# Fitting a nanobody to a STAS domain

The nanobody covers a mostly helical surface on its target, a STAS domain-containing protein from Shewanellaceae. Aromatic and aliphatic side chains share this surface with polar and charged ones. Nothing here is measured: the structures and all effects on binding are computed.

Target: MAEFQNYNNYCKVTGRLARQDVVTLWPKQDTLLAAEVELMDLSALEFIDSSGIAFLFHLVEQQQQANKPLKLINPAEQLQPLIALYNLQTLFSEA

Starting nanobody: QVQLVESGGGLVQAGGSLRLSCAASGFISSVLAMHWYRQAPGKEREWVAAIFGGDDFAHYADSVKGRFTISRDNAKNTVYLQMNSLKPEDTAVYYCNVLGQPRGEYLRYYWGQGTQVTVSS

The predicted pose of the binder on its target:
């Protein structure tokens, strides 16, 4: 299951973010990111599926509605095929 | 061309039921997630329910849990919100929100225009 490690404006996500992990994390979603977090680092994410992608989009949208824009950075190599498959530019950059 | 068409809103007495529908078109495949949001007059838009991947992966805001049920028909790319035991506090414009990908486009959220639900006491 993915872990969210917060410090200052930075959150590192480790482990797995698959359907079963999202089911477990959803009730806790308000506790995953510290108030100051602006960047989510995905370099240590070992696995993700379409449910995990949908969860990341949900977190980004909730932060945007709270005027706390969240930027995802450093996608692991495992994410590269999914970035290509889904055109995930809106998750990772302004451009 | 992406279209989200909400329907099923209306006026209902407290304790009554309504079923909202949102038909999504213009996406290359089944969408990754569907949500309902609502906005009451003078208030910020709030999240109500989400459905991911299948019927057993649904989530609800505490204020509607046990009364509302979200579901989807993937063949029709349609999401539903069954609203039971309605209260005057449920009065709002309800918006469908879909995470999907049109041909040659980015995966992103799309919003419907909303449907009015009014619950009278």
């Amino acid at each position: 299951m993915a872990e969210f490690q917060n410090y200052n404006n930075y959150c590192k996500v480790t482990g797995r973010l698959a359907r079963q992990d999202v089911v477990t994390l959803w009730p806790k979603q308000d506790t995953l990111l510290a108030a100051e977090v602006e960047l989510m680092d995905l370099s240590a994410l070992e696995f993700i599926d379409s449910s995990g992608i949908a969860f990341l989009f949900h977190l980004v949208e909730q932060q945007q509605q709270a005027n706390k824009p969240l930027k995802l950075i450093n996608p692991a190599e495992q994410l590269q095929p999914l970035i290509a498959l889904y055109n995930l530019q809106t998750l990772f950059s302004e451009a | 061309q992406v279209q989200l068409v909400e329907s099923g809103g209306g006026l209902v007495q407290a304790g009554g039921s309504l079923r909202l529908s949102c038909a999504a078109s213009g996406f290359i495949s089944s969408v990754l997630a569907m949500h309902w949001y609502r906005q009451a007059p003078g208030k910020e838009r709030e999240w109500v329910a989400a459905i991911f991947g299948g019927d057993d992966f649904a989530h609800y805001a505490d204020s509607v849990k046990g009364r509302f049920t979200i579901s989807r028909d993937n063949a029709k790319n349609t999401v539903y919100l069954q609203m039971n035991s309605l209260k005057p506090e449920d009065t709002a414009v309800y918006y469908c929100n879909v995470l999907g990908q049109p041909r040659g486009e980015y995966l992103r959220y799309y919003w419907g225009q909303g449907t009015q639900v009014t619950v009278s006491s």

Numbering runs sequentially along each chain, not by an antibody scheme. CDR1, CDR2 and CDR3 are the binder's variable loops. Each candidate is made from the best design so far and compared with it.

## Candidate 1

Would a binder with phenylalanine in place of Leu32 and proline in place of Leu107 bind less well than the starting design?

Prediction: No, about as well, and neither replacement is kept. In CDR1, Phe32 trades target Ser50 for Ala54 and Phe57. In CDR3, Pro107 touches only target Phe57, losing leucine's backbone hydrogen bonds to Tyr86, Asn87 and Thr90. The binder shifts, and gains may offset losses.

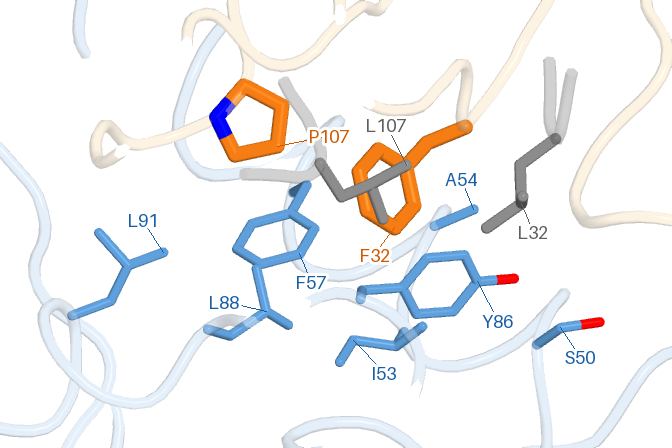
Phe32 and Pro107 near target Ile53, Phe57 and Tyr86, with old side chains gray, new ones orange and target residues blue. Dashes in these pictures mark polar contacts in a single prediction; only those that persist from model to model count as bonds in the text.

## Candidate 2

Suppose the binder has glycine in place of Ile28. Is that an upgrade for binding?

Prediction: Yes, an upgrade, and it is carried forward. Neither residue at this CDR1 position makes lasting contact with the target. Elsewhere, binder Gln101 and Tyr109 gain hydrogen bonds to the backbone of target Leu85 and Phe57, respectively. Glycine's flexibility may help the loops settle.

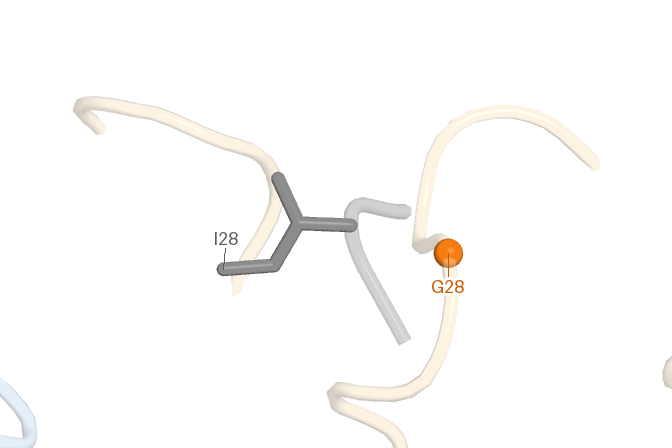
Glycine replacing Ile28, with the old binder overlaid on the new pose and no target residue close enough to draw.

## Candidate 3

Is phenylalanine in place of Tyr109 bad news for binding?

Prediction: Yes, very bad news, so tyrosine stays. Both CDR3 rings lie against target Phe57 and Glu61, but phenylalanine lacks the hydroxyl that bonds to the backbone of target Phe57 and His58. A rigid ring here may need that polar anchor to sit well.

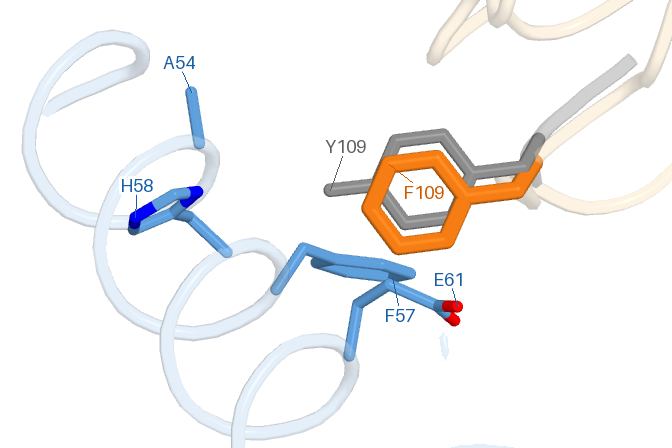
Phenylalanine replacing Tyr109, beside target Phe57, His58 and Glu61.

## Candidate 4

Are methionine in place of His59 and valine in place of Gln101 likely to reinforce the interaction?

Prediction: No, they likely undermine it, and both are dropped. In CDR2, Met59 keeps target Trp26 and adds Val22 and Val23. In CDR3, Val101 only grazes target Asn87, losing glutamine's hydrogen bonds to the Leu85 and Tyr86 backbone. That loss is a plausible cause, but the binder also shifts, and neither replacement is tested alone.

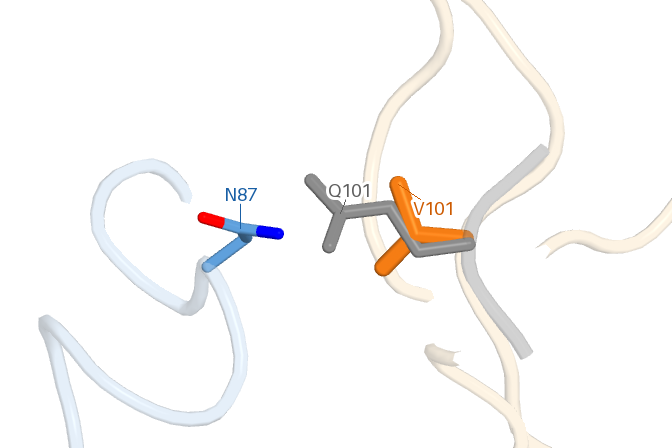
Valine replacing Gln101 near target Asn87, with the old binder overlaid on the new pose.

## Candidate 5

Would lysine in place of Leu32 and phenylalanine in place of Leu107 weaken binding?

Prediction: Yes, greatly, so both leucines stay. Leu32 ordinarily meets target Ser50, Ile53 and Tyr86, while Leu107 rests on Phe57, Tyr86 and Leu88. The candidate cannot be placed reliably on the target. Either a charge or a bulky ring might disrupt this largely nonpolar patch.

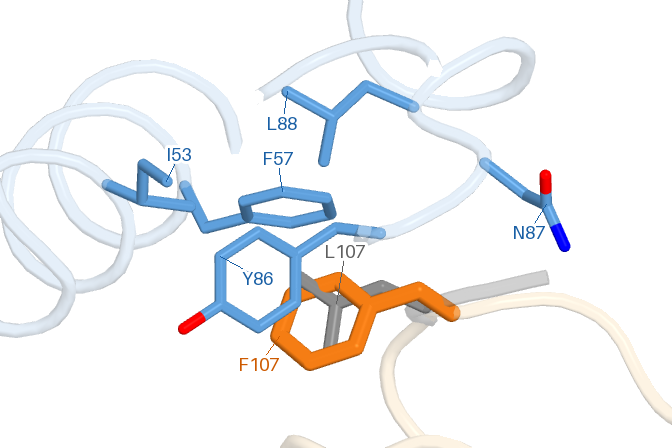
Phenylalanine replacing Leu107, overlaid on the earlier pose near target Phe57, Tyr86 and Leu88.

## Candidate 6

Suppose the binder carries alanine in place of Asp56. Does binding improve?

Prediction: No, this is a downgrade, and aspartate stays. This CDR2 residue brushes target Arg19, whereas alanine has no persistent contact. Opposite charges attract even without close packing, which may explain the cost.

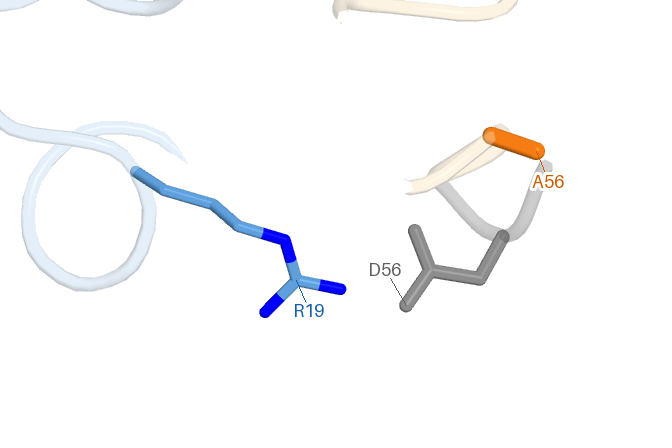
Alanine replacing Asp56, near target Arg19.

## Candidate 7

Does tyrosine in place of Leu99 spell trouble for binding?

Prediction: Yes, serious trouble, and it is discarded. Leu99, in CDR3, sits against target Ala54 and Phe57. No dependable pose emerges with tyrosine, so its contacts are unknown, but its ring may be too large to fit against this helix.

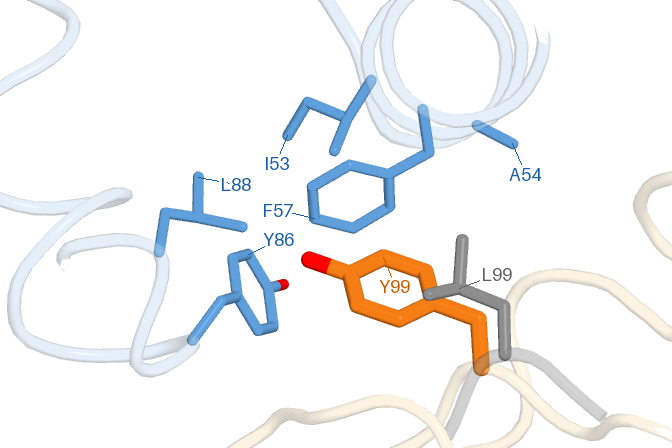
Tyrosine replacing Leu99, with target Ala54, Phe57 and Tyr86.

## Candidate 8

Is the interaction likely to be strengthened by lysine in place of Leu99?

Prediction: No, it is likely much weakened, and leucine stays. Again the binder's placement is uncertain. Covering target Ala54 and Phe57 as leucine does would presumably force lysine's charged group to shed water, which is costly.

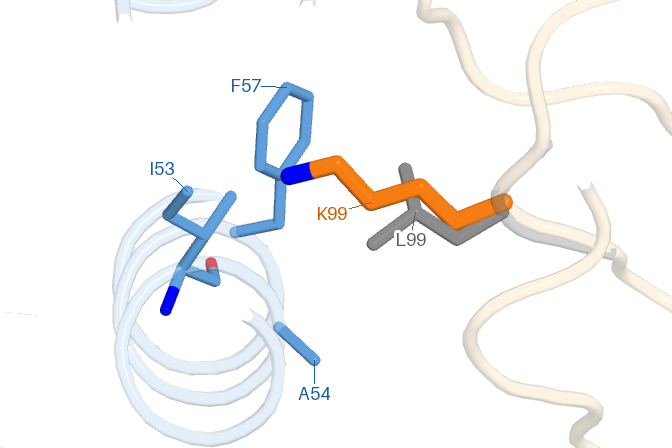
Lysine replacing Leu99, overlaid on the earlier pose beside target Ile53, Ala54 and Phe57.

## Candidate 9

Would a candidate with isoleucine in place of Phe52 bind less well than the best design so far?

Prediction: No, it would bind far better, and it is carried forward. In CDR2, phenylalanine touches target Val22, Trp26, Ala54 and Phe55. Isoleucine touches Trp26, Ser51 and Ala54, and binder His35 now reaches Trp26 too. A smaller nonpolar side chain may let its neighbours close around the tryptophan.

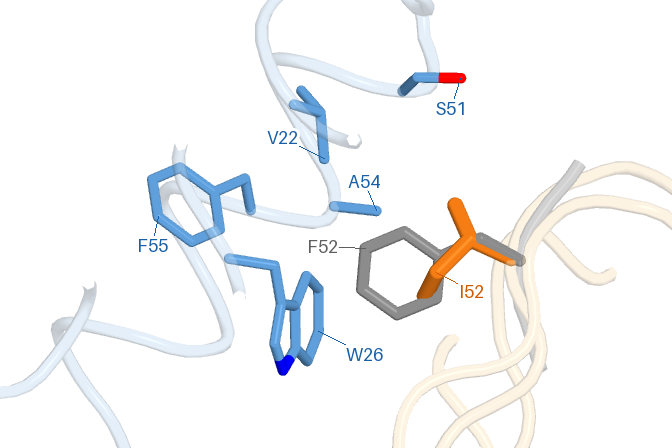
Isoleucine replacing Phe52, among target Trp26, Ser51 and Ala54.

## Candidate 10

Suppose proline stands in place of Tyr106. Is that a step up for binding?

Prediction: No, a step down, and this candidate is set aside. Both residues lean on target Asn87, so the contacts do not explain the result. Proline restricts the backbone, which may be unhelpful in this version of CDR3.

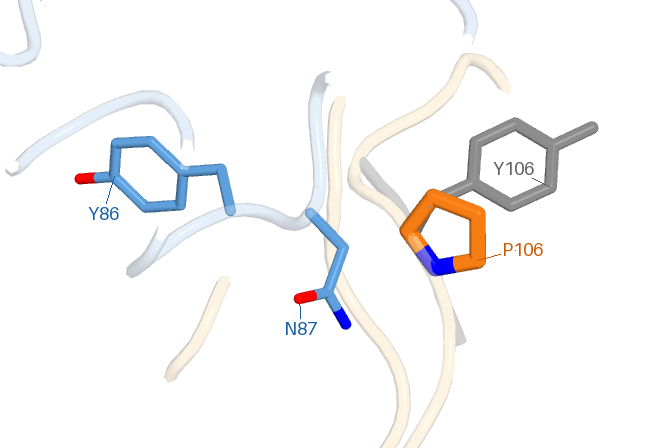
Proline replacing Tyr106, beside target Tyr86 and Asn87.

## Candidate 11

Is isoleucine in place of Leu32 bad news for binding?

Prediction: Yes, it is, and leucine stays. Isoleucine keeps target Ser50 but loses Ile53 and Tyr86. The two side chains are the same size, but isoleucine branches nearer the backbone and seems less able to bridge these residues.

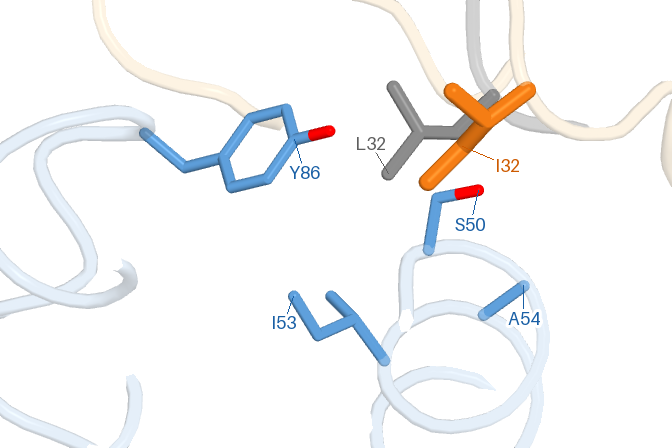
Isoleucine replacing Leu32, near target Ser50, Ile53 and Tyr86.

## Candidate 12

Are methionine in place of Gln101 and proline in place of Tyr106 likely to reinforce the interaction?

Prediction: No, they likely undermine it, and the pair is dropped. Met101 exchanges hydrogen bonds to the target's Leu85 and Tyr86 backbone for packing against Leu88 and Leu91, while Pro106 leaves Asn87. The binder shifts, and its Ser29 and Ser30 bond to that backbone instead, apparently without making up for the losses, which include binder Tyr37's bond to target Gln62.

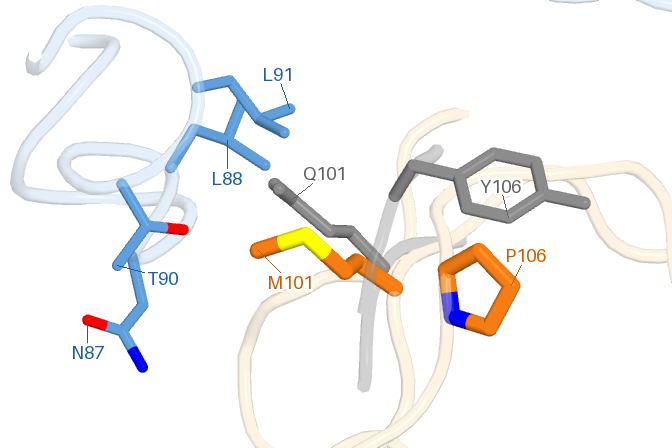
Met101 and Pro106 with target Asn87, Leu88 and Leu91, the old binder overlaid on the new pose.

## Candidate 13

Would isoleucine in place of Leu99 make the nanobody bind less well?

Prediction: Yes, far less well, so leucine remains. Its fit against target Ala54 and Phe57 gives way to an uncertain pose. Since size and nonpolar character are preserved, shape probably matters here.

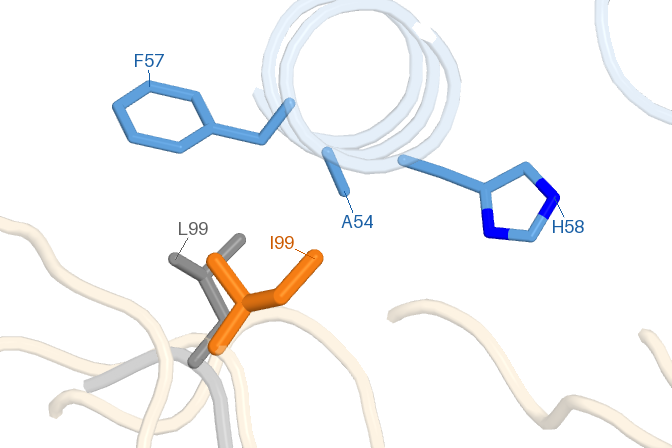
Isoleucine replacing Leu99, with target Ala54, Phe57 and His58.

## Candidate 14

Suppose the binder has leucine in place of Ile52 and alanine in place of its own Phe57. Is that an upgrade?

Prediction: Yes, an upgrade, and both CDR2 replacements are kept. Leu52 holds target Trp26 but gives up Ser51 and Ala54. Ala57 only skims target Val23, where the ring lay against Arg19 and Val23. Less bulk may ease the fit, but the contacts do not explain the gain, and neither replacement can be credited alone.

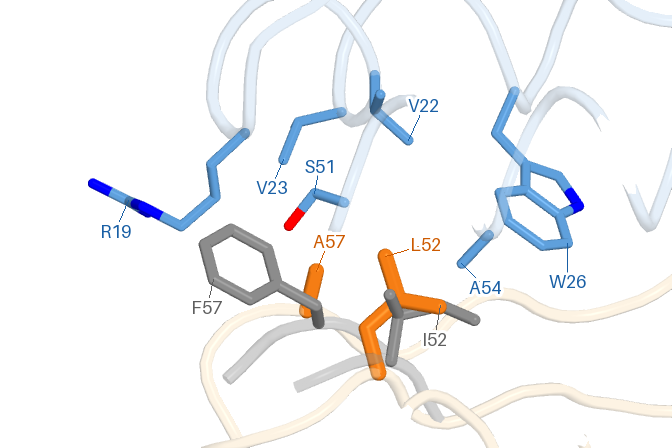
The Leu52 and Ala57 replacements, near target Arg19, Val23 and Trp26.

## Candidate 15

Are phenylalanine in place of Tyr106 and glutamine in place of Leu107 bad news for binding?

Prediction: Yes, very bad news, and neither is kept. Beforehand, Tyr106 touches target Asn87, while Leu107 covers Phe57 and Tyr86 and bonds backbone to backbone with Tyr86. No trustworthy pose remains. Polar glutamine may suit those rings poorly, though its effect is not isolated.

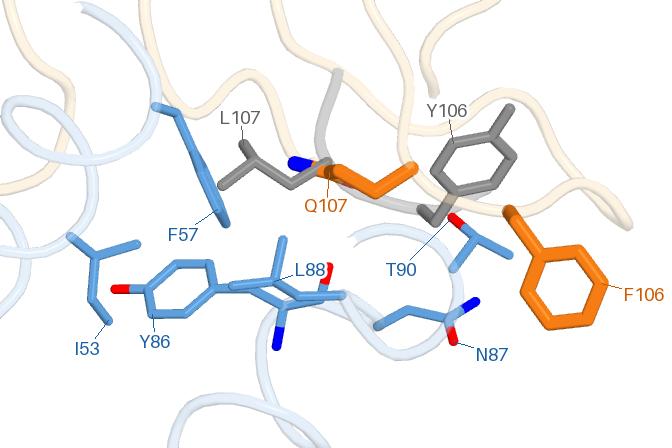
The Phe106 and Gln107 replacements, with target Phe57, Tyr86 and Asn87.

## Candidate 16

Is the interaction likely to be reinforced by proline in place of Tyr106 and methionine in place of Tyr109?

Prediction: Yes, likely reinforced, and both are carried forward. Pro106 keeps target Asn87. Met109 keeps target Phe57 and Glu61, without tyrosine's hydrogen bonds. In the binder's framework, Tyr37 leaves target Gln62 and Gln65 for Glu61, Trp111 also reaches Glu61, and Trp47 meets Gln62.

Proline alone is unfavorable in candidate 10, which points to methionine or the combination, although CDR2 has also changed since. Flexible methionine may adapt where the phenylalanine of candidate 3 cannot.

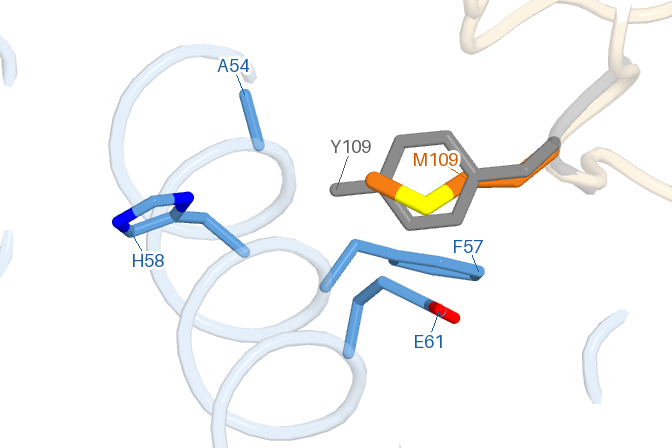
Methionine replacing Tyr109, beside target Phe57, His58 and Glu61.

## Candidate 17

Would tyrosine in place of His59 and isoleucine in place of Leu99 weaken binding?

Prediction: Yes, greatly, and both are discarded. Tyr59 adds target Val23 to its Trp26 contact. Ile99 still meets target Ala54 and Phe57, but binder His35 loses target His58. Candidate 13 makes isoleucine the likelier cause, without clearing tyrosine.

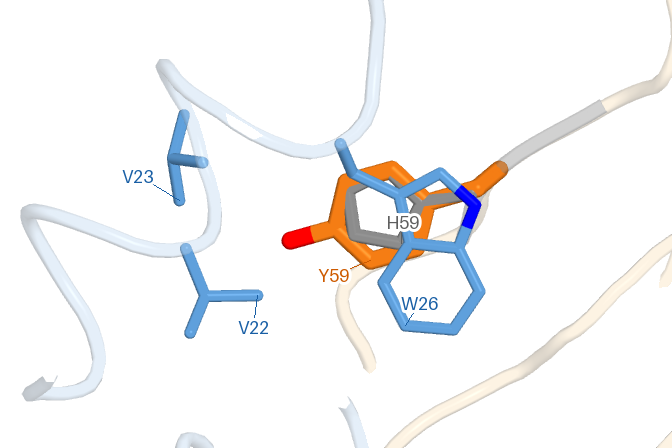
Tyrosine replacing His59, near target Val22, Val23 and Trp26.

## Candidate 18

Suppose phenylalanine returns in place of Leu52. Is that an upgrade for binding?

Prediction: No, a large downgrade, so leucine stays. The ring keeps target Trp26 and adds Val22 and Ala54, yet binder His35 loses Trp26 and His58, and binder Leu32 loses Ile53. As candidate 9 suggests, a ring here may hold other residues away from the target.

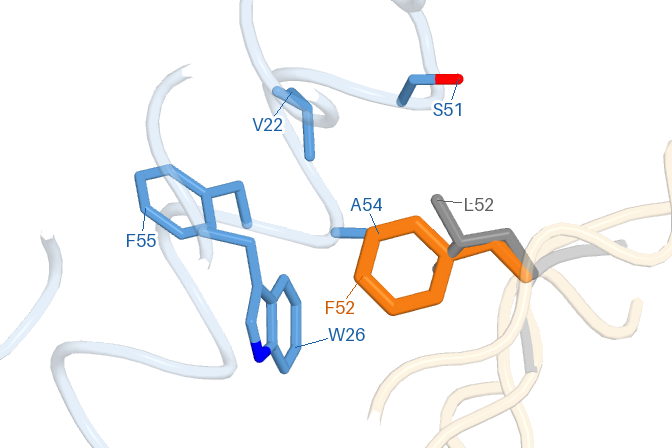
Phenylalanine replacing Leu52, among target Val22, Trp26 and Ala54.

## Candidate 19

Do tyrosine in place of Leu52 and phenylalanine in place of Leu99 spell trouble for binding?

Prediction: Yes, serious trouble, and neither is kept. Tyr52 adds target Ala54, and Phe99 adds target Ile53. Meanwhile binder Leu32, His35 and Leu107 lose target Ile53, Trp26 and Phe57, respectively. The rings seem to gain contacts at their neighbours' expense.

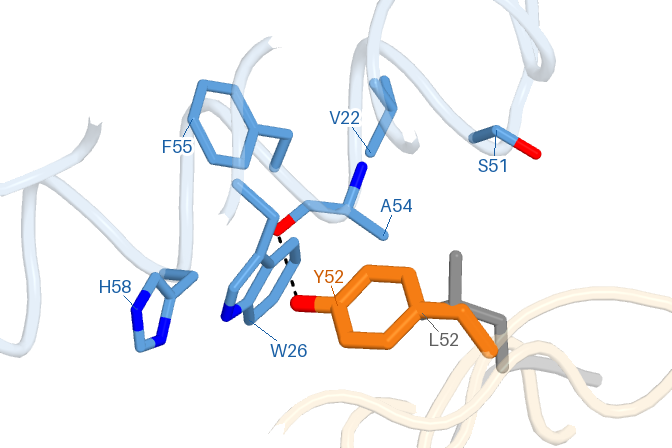
Tyrosine replacing Leu52, near target Trp26, Ala54 and His58.

## What this target wants

The best design overall is candidate 16, predicted to bind far better than the start, with a confidently modelled interface. It carries Gly28, Leu52, Ala57, Pro106 and Met109.

Final nanobody: QVQLVESGGGLVQAGGSLRLSCAASGFGSSVLAMHWYRQAPGKEREWVAAILGGDDAAHYADSVKGRFTISRDNAKNTVYLQMNSLKPEDTAVYYCNVLGQPRGEPLRMYWGQGTQVTVSS

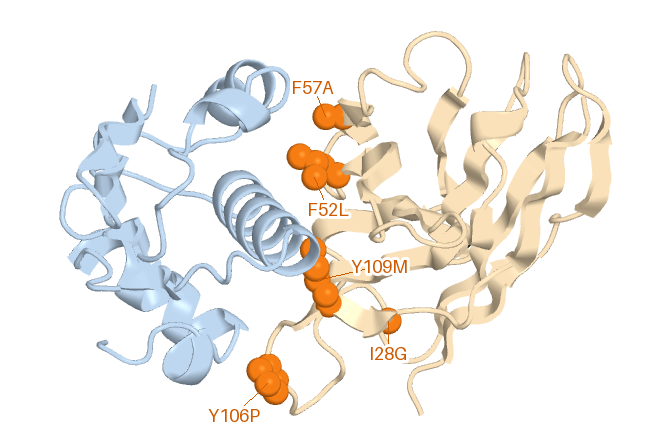
The final complex, with the target pale blue, the binder pale orange and side chains that differ from the start as orange spheres.

The predictions favor well-shaped nonpolar side chains over sheer bulk. Leucines at binder positions 32, 99 and 107 cover the target patch formed by Ile53, Ala54, Phe57 and Tyr86. Target Trp26 is best met by leucine or isoleucine at position 52, alongside binder His35, Trp47, Ala50 and His59.

Around this core, they favor Gln101 for bonding to the target's Leu85 and Tyr86 backbone, acidic CDR2 residues near target Arg19, and glycine at position 28. Position 109 does well with tyrosine, and better with methionine when paired with Pro106.

The predictions argue against aromatic rings at binder position 52, rings or lysine at 99, isoleucine at 32 or 99, and phenylalanine at 109. Less directly, they also discourage charged or polar side chains at 32 and 107.